# A minibinder at the surface of a YokE-like PH domain

The target was a YokE-like PH domain-containing protein from Staphylococcus.

Target sequence: MNAKQKYVDVLTKEKPDLIEVLFEFEADVHPKINGKGHGEGAVFVGRVNLYVVLDNDVYDYVIANLHEVKFKNNMFDHSVEFKYGNSNEELKLKFEDKPETVEFAKVMENLSMERESYREYIDAQEQ

Starting binder sequence: MPRRPSFLVSRGGKVYRAEDLSDEDYEELYRLAVMIVLESARFTPEEIEEAYEEVDRVLDRIDRQ

Structure prediction before any mutation:
């Protein structure tokens, strides 16, 4: 569940003035799905912002602007998709397994405008 | 359930990772991390500000070691 140090180093380099408490995850990340790069990266969740690290870049998302959350949960695909802001740009995160996806949902539940969607997913997985 | 949920604190270009902390420092910072991030809606803005100030004090103590 710890993000590899290389992703933490990218976050620090790109955000040298960051003063945050961040919950951390590794994921296959697809920031701005519209044909931009994707791959192995990290997700850092703070009180207001979610930061996605891919390669040498950091993508910032205001958590309140992530909406229409959709979980896909089967044996081989532990992903969540979001639309972002008024543009309906998309963010997709693919986690290694169900436990990591559930932990991400638990962190997001109390931060999001769509709390019920996260709670419903969590409850379904823990039955 | 993991004993040490994975979080970090970033301050001024320095990162304090949960895995690098003593048990005492971890427990202190984790309580604050839960308050600030996971349960912030239960607290006033003043209480959250105080929690951030406590984080600073813990990190200052860690830095002095």
């Amino acid at each position: 569940m710890n993000a590899k140090q290389k992703y933490v180093d990218v976050l620090t380099k790109e955000k040298p003035d960051l003063i945050e408490v961040l919950f951390e995850f590794e994921a296959d990340v697809h920031p701005k799905i519209n044909g931009k790069g994707h791959g192995e990266g990290a997700v850092f969740v703070g009180r207001v912002n979610l930061y996605v690290v891919l390669d040498n870049d950091v993508y910032d998302y205001v958590i309140a602007n992530l909406h229409e959350v959709k979980f896909k949960n089967n044996m081989f695909d532990h992903s969540v998709e979001f639309k972002y802001g008024n543009s309906n740009e998309e963010l997709k995160l693919k986690f290694e397994d169900k436990p990591e996806t559930v932990e991400f949902a638990k962190v997001m539940e109390n931060l999001s405008m769509e709390r019920e969607s996260y709670r419903e997913y969590i409850d379904a997985q823990e039955q | 359930m993991p004993r040490r949920p994975s979080f970090l604190v970033s301050r001024g270009g320095k990162v304090y990772r949960a895995e690098d902390l003593s048990d005492e420092d971890y427990e202190e910072l984790y309580r604050l991390a839960v308050m600030i991030v996971l349960e912030s809606a239960r607290f006033t803005p003043e209480e959250i500000e105080e929690a951030y100030e406590e984080v600073d004090r813990v990190l200052d103590r860690i830095d002095r070691q």

All structures and binding outcomes described here were computed rather than measured.

## The end of helix 1 and the start of strand 1

Trial 1, S40P, gave a predicted gain. In the loop after the binder's first helix, Pro40 lay against target Arg47 as serine had, while binder Ile36 gained both packing and a backbone hydrogen bond with that arginine. Proline restricts the backbone and may have held the helix end in a suitable shape. This variant became the parent sequence.

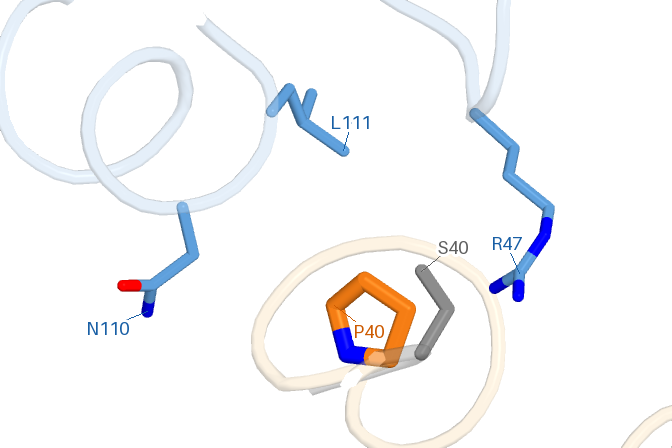
S40P with target Arg47, Asn110 and Leu111; in the close-ups, the old side chain is gray, the new one orange and target residues blue. Each close-up shows one of several predicted models, with close polar atoms joined by dashes; the text counts only contacts that most of the models share.

Trial 2, L8F+L21F+P40S, was predicted to bind much worse than the parent sequence. On binder strand 1, Phe8 kept leucine's contacts with target Val8, Leu22 and Phe44, and binder position 21 had no steady partner before or after. With serine restored, binder Ile36 lost its hold on target Arg47, and binder Leu38 traded its backbone hydrogen bond to target Asn110 for simple packing. Removing the proline probably contributed, but neither phenylalanine could be judged separately.

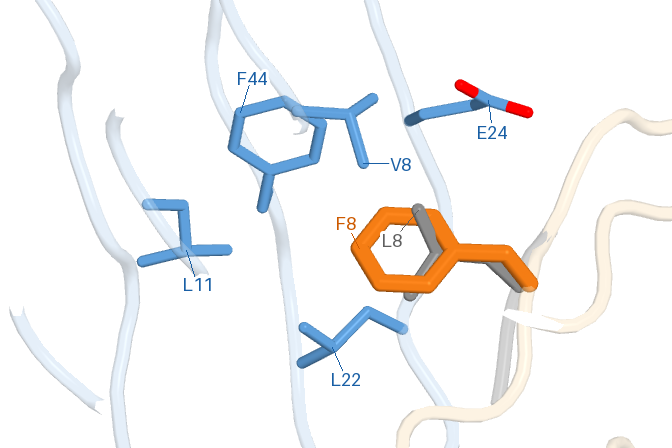
L8F with target Val8, Leu11, Leu22, Glu24 and Phe44.

In trial 3, V37L was disfavored by the calculation. Leucine retained this helix 1 position's contacts with target Val21, Phe23 and Gly46 and also reached Arg47. However, binder Ala33 separated from target Phe23, and binder Pro40 from target Arg47, suggesting that the longer side chain pushed its neighbors off the surface.

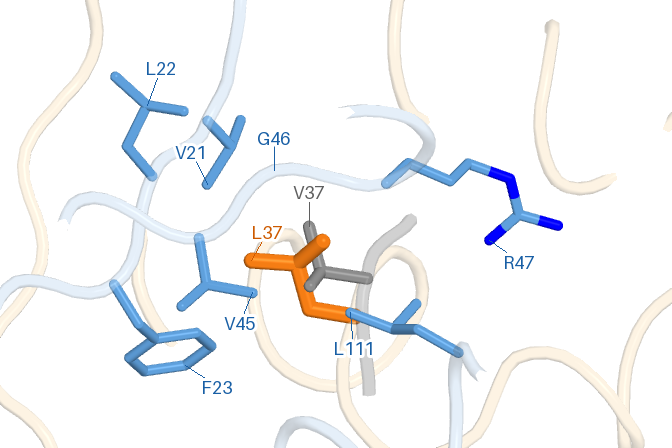
V37L among target Val21, Leu22, Phe23, Val45, Gly46, Arg47 and Leu111.

Trial 4 combined P5A+S6R+L8F, and the predicted effect was positive. Just before strand 1, binder Arg6 kept serine's backbone pairing with target Glu24 and its packing with Met1 and Asn2. It gave up the other Glu24 contacts but formed a salt bridge to target Glu100 and a hydrogen bond to the Met1 backbone. Binder position 5 still only grazed target Phe23, and Phe8 kept leucine's partners. Elsewhere, binder Ser10 lost target Leu18, and binder Tyr30 lost target Phe23. Arginine's reach and charge offered a plausible explanation, although no substitution was isolated. All three were carried into the new parent sequence alongside Pro40.

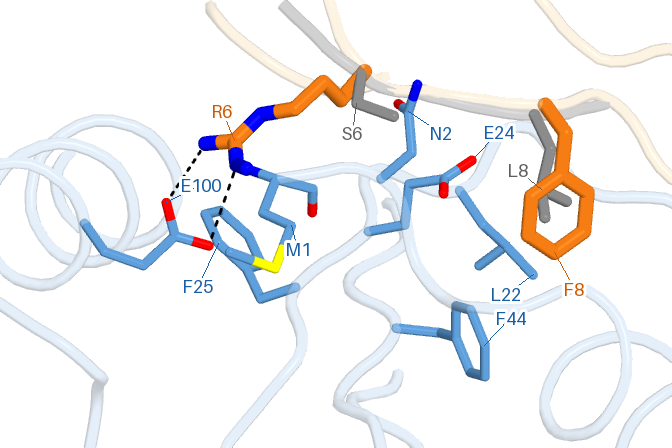
S6R and L8F with target Met1, Asn2, Leu22, Glu24, Phe25, Phe44 and Glu100.

Trial 5, P40W, produced a large predicted loss. In the parent sequence, Pro40 now rested on target Leu111. Tryptophan lay against target Arg47 instead, and binder Ile36 and Ile48 both lost contact with that residue. The bulky ring may have displaced them while also removing proline's restraint on the loop.

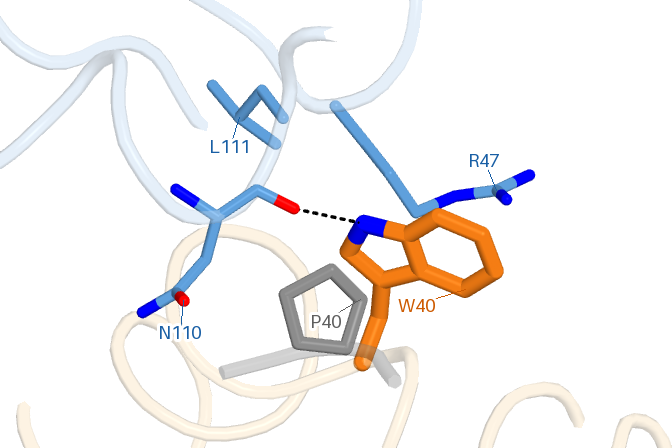
P40W beside target Arg47, Asn110 and Leu111.

## Strand 1 and the following turn

Trial 6, F7I+S10L+I48V, was strongly disfavored. Binder Ile7 still met target Phe23, and Val48 in binder helix 2 still met target Arg47. Binder Leu10 kept the backbone pairing with target Glu20 and added packing against Leu11, Thr12 and Leu18. New hydrogen bonds appeared elsewhere, while binder Arg6 and Val15 lost target Asn2 and Thr12, respectively. These mixed changes did not explain so large a loss.

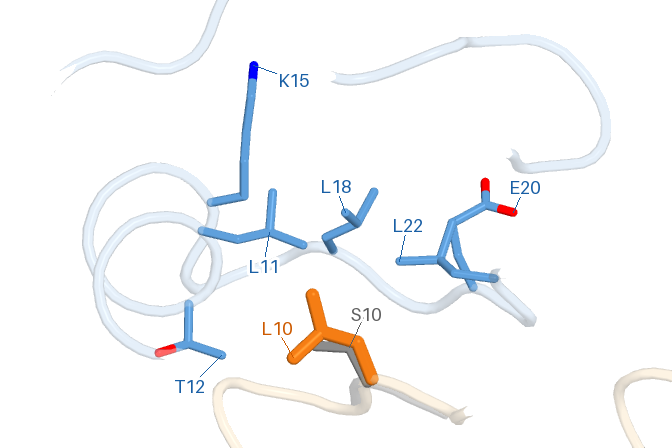
S10L with target Leu11, Thr12, Lys15, Leu18, Glu20 and Leu22.

With G12Y in trial 7, the design was predicted to bind much worse. Gly12, in the turn between the binder's strands, had only brushed target Pro16 and Leu18, and the variant could not be placed reliably on the target. Glycine allows backbone angles that strain other residues, so the turn may have depended on it.

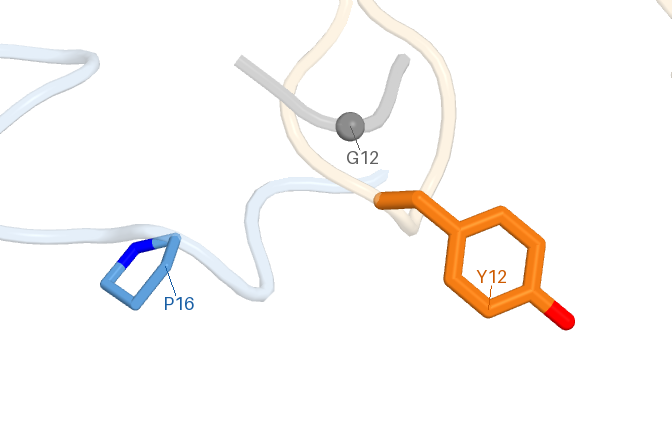
G12Y near target Pro16.

Trial 8, F8I, left predicted binding essentially unchanged. Isoleucine preserved the backbone pairing with target Leu22 and the packing against Leu22 and Phe44. It no longer reached target Val8, while binder Val9 gained contact with target Val21. This hydrophobic patch apparently did not require an aromatic ring. The parent sequence kept Phe8.

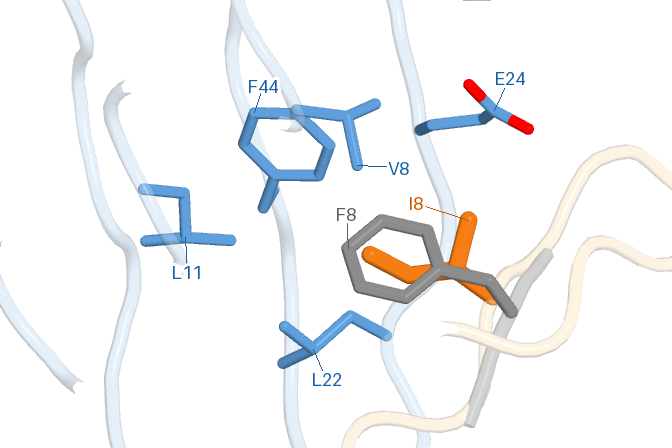
F8I with target Val8, Leu11, Leu22, Glu24 and Phe44.

For F7V, in trial 9, the predicted effect was strongly negative. Binder Phe7 had lain against target Phe23, and with valine no dependable binding arrangement emerged. A small branched side chain probably could not replace the ring's broad surface, whether against the target or within the binder's own fold. This also cast suspicion on F7I in trial 6.

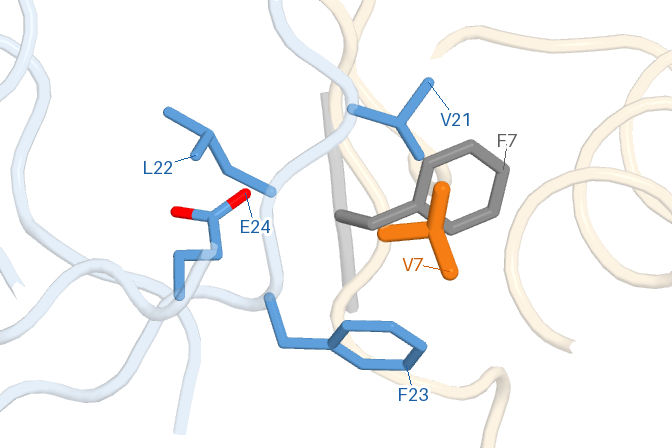
F7V alongside target Val21, Leu22, Phe23 and Glu24.

Trial 10, S10V+I48L+Q65R, was about neutral in the calculation. Binder Val10 kept its backbone bond to target Glu20 and added packing with Leu18 and Glu20, and its strand neighbors also gained contacts. Meanwhile, binder positions 36 and 48 lost target Arg47, binder Val15 lost target Thr12, and the terminal Arg65 found no steady partner. Gains and losses may have cancelled, and the parent sequence was retained.

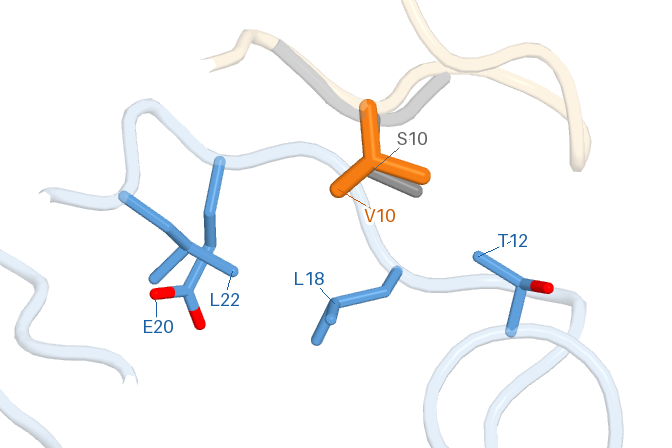
S10V with target Thr12, Leu18, Glu20 and Leu22.

## The face of helix 1 and the two strands

Trial 11, F7A+A33D+P40W, brought a large predicted loss. In the parent sequence, Phe7 and the helix 1 residue Ala33 both touched target Phe23; the variant's position on the target was too uncertain to interpret. Aspartate would be costly to bury against that ring, but shrinking Phe7 and introducing Trp40 had each been strongly disfavored already, so its share remained unknown.

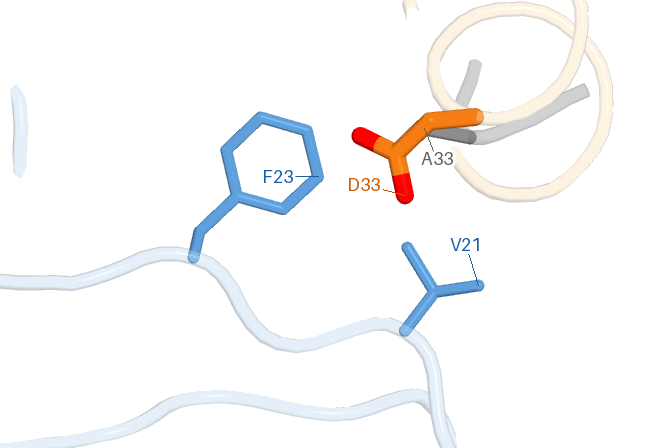
A33D with target Val21 and Phe23, the variant laid onto the earlier design's pose.

The calculation strongly disfavored V37A+L38T+Y52L in trial 12. Binder Val37 had covered target Val21, Phe23 and Gly46, while binder Leu38 had met target Phe23 and Val107 and made a backbone hydrogen bond to Asn110. The variant settled in a different orientation, with Ala37 against target Arg47 and Thr38 lacking a steady partner. Binder position 52, in helix 2, made only glancing contact in either design. Trimming adjacent hydrophobic side chains probably removed the helix's anchor.

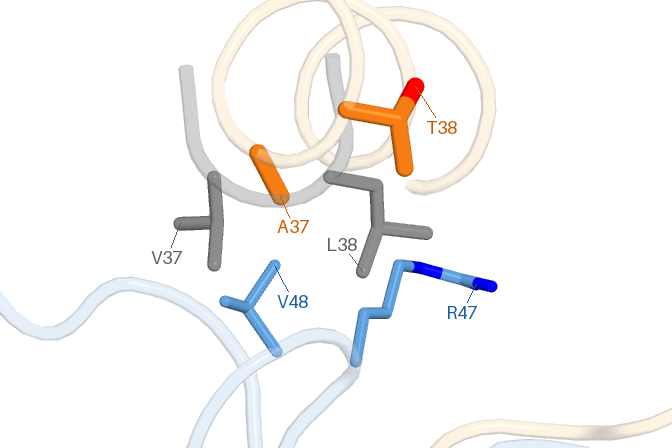
V37A and L38T with target Arg47 and Val48, the old binder laid onto the new pose.

Trial 13, S10A+R17M+E39H, was predicted to bind far worse. On binder strand 2, Arg17 had formed a salt bridge with target Glu24 and hydrogen bonds to Gln5 and the Ala3 backbone. Methionine replaced these with nonpolar contact to target Val8. Binder Ala10 kept its backbone pairing and touched target Leu18, loop position 39 stayed peripheral, and binder Gly13 lost its backbone bond to target Pro16. Loss of the arginine's polar network was a likely cause, though it was not tested alone.

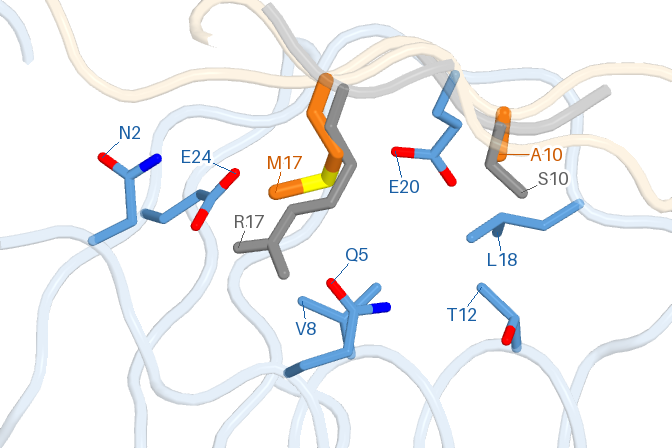
R17M and S10A with target Asn2, Gln5, Val8, Thr12, Leu18, Glu20 and Glu24.

L38M, in trial 14, had a negative predicted effect. Methionine preserved leucine's contacts with target Phe23, Val107 and Asn110, and binder Ser10 even regained target Leu18, so the contacts did not account for the result. A more flexible side chain may have been costlier to hold in place.

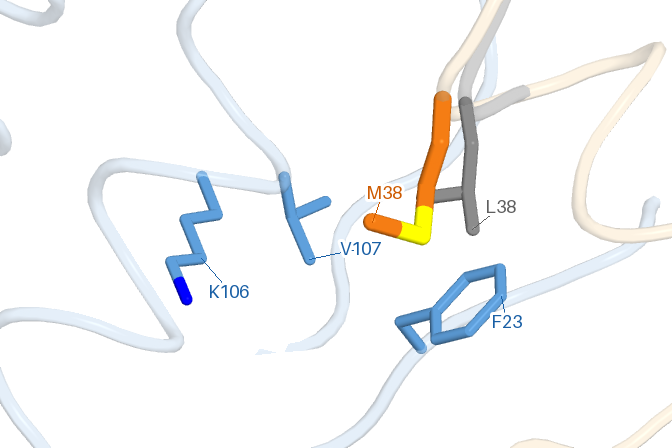
L38M with target Phe23, Lys106 and Val107.

Trial 15 joined F8M+E19D+L38M and gave a large predicted loss. Binder Met8 kept phenylalanine's partners and added target Glu24, the binder's loop residue Asp19 kept the hydrogen bond to target Asn2, and binder Met38 added target Lys106. Again the contacts offered no clear explanation. Because the loss exceeded that of L38M alone, one or both of the other substitutions probably contributed.

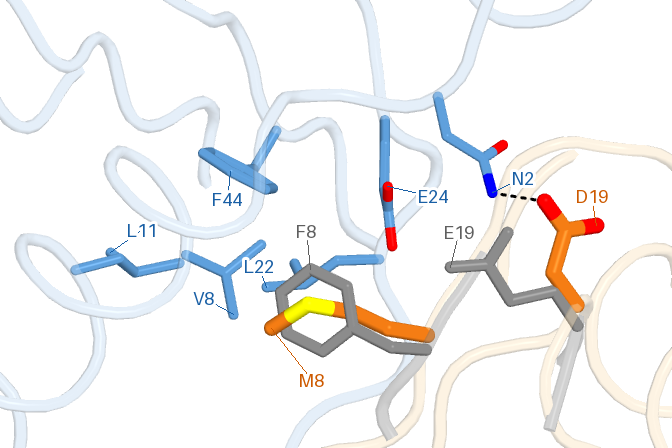
F8M and E19D with target Asn2, Val8, Leu11, Leu22, Glu24 and Phe44.

## The periphery and the center of the interface

Trial 16, Q65R, made no appreciable difference to predicted binding. Neither glutamine nor arginine at the binder's C terminus engaged the target steadily, so the added charge presumably had little to act on. The parent sequence kept Gln65.

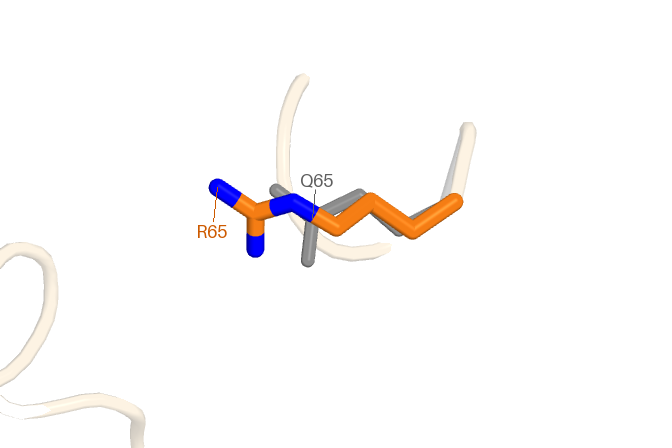
Q65R, with no target residue close enough to be drawn.

In trial 17, P40M was predicted to bind worse. Methionine touched target Arg47 as well as Leu111, and binder Ser10 and Val37 gained contacts, but binder Ile36 lost its packing against target Arg47. That contact was also absent with serine or tryptophan at position 40, supporting the inference that proline helped by shaping the loop and positioning the helix end.

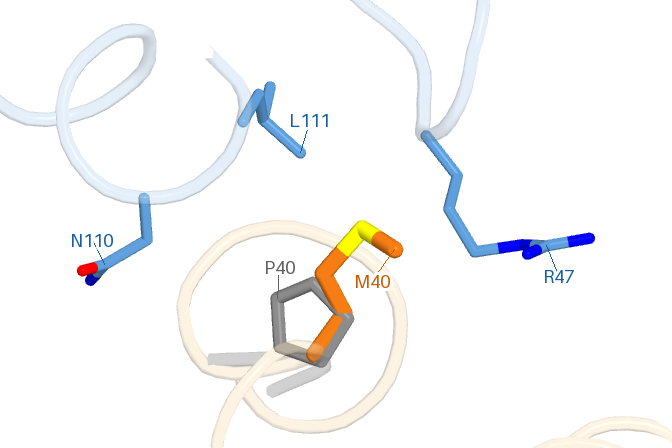
P40M beside target Arg47, Asn110 and Leu111.

Trial 18, R6V+R17H+V37Q, had a strongly negative predicted effect. No trustworthy model of the complex resulted, leaving only the old contacts as a guide. Valine and histidine were unlikely to replace the binder arginines' salt bridges to target Glu100 and Glu24, and glutamine brought a polar amide to the position facing target Val21 and Phe23. Any of these could have mattered.

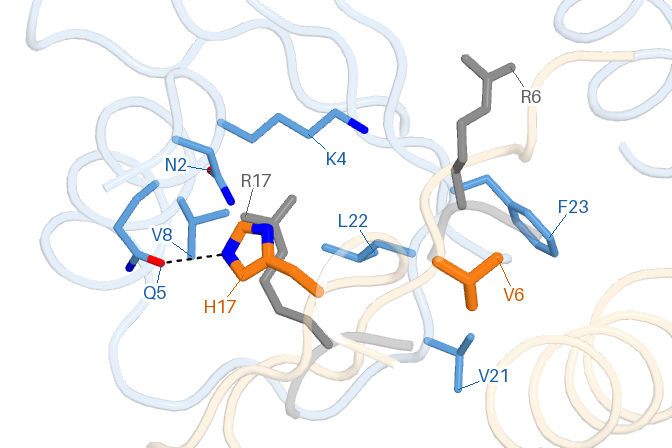
R6V and R17H with target Asn2, Lys4, Gln5, Val8, Val21, Leu22 and Phe23.

Trial 19, R17N+V37N+L38Y, was heavily disfavored by the calculation. This variant also lacked a reliable placement. Binder Asn17 had neither arginine's reach nor its charge, Asn37 was probably too polar for the patch around target Phe23, and Tyr38 may have been too bulky beside target Val107. Their effects could not be separated.

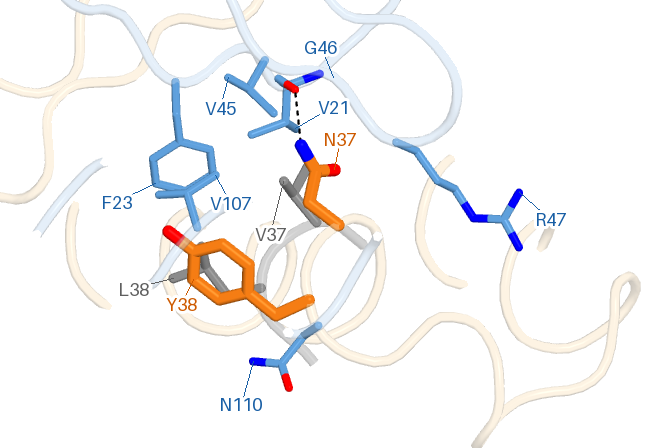
V37N and L38Y with target Val21, Phe23, Val45, Gly46, Arg47, Val107 and Asn110.

## The whole interface

The best design overall came from trial 4 and carried P5A+S6R+L8F+S40P. It was predicted to bind much better than the starting design, and its interface was modelled with confidence.

Final binder sequence: MPRRARFFVSRGGKVYRAEDLSDEDYEELYRLAVMIVLEPARFTPEEIEEAYEEVDRVLDRIDRQ

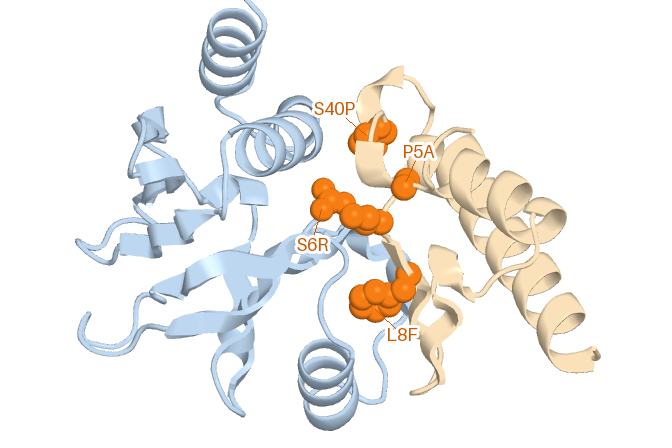
The whole final complex, with the target pale blue, the binder pale orange and the side chains that differ from the start as orange spheres.

The predictions favored a binder that paired its backbone with the target's strand, through binder positions 6, 8 and 10 opposite target Glu24, Leu22 and Glu20, and surrounded target Phe23 with nonpolar side chains. That cluster did best with aromatic Phe7, compact Val37 and Leu38, accompanied by small Ala33. Even the conservative V37L and L38M were disfavored. Binder position 8, facing target Leu22 and Phe44, was more permissive and accepted phenylalanine or isoleucine about equally.

Around this core, the favored design had long, positively charged side chains at binder positions 6 and 17, reaching target Glu100 and Glu24, although the evidence for both came from combined substitutions. In the binder's loops, the predictions preferred Gly12 to tyrosine and Pro40 to every alternative tried, the proline probably helping binder Ile36 meet target Arg47.

The calculations argued against shrinking binder Phe7, putting bulky residues at those loop positions, and combinations that removed the arginines or brought polar groups into the hydrophobic cluster. Extra contacts alone were a poor guide, since several variants touched new target residues and were still predicted to bind worse.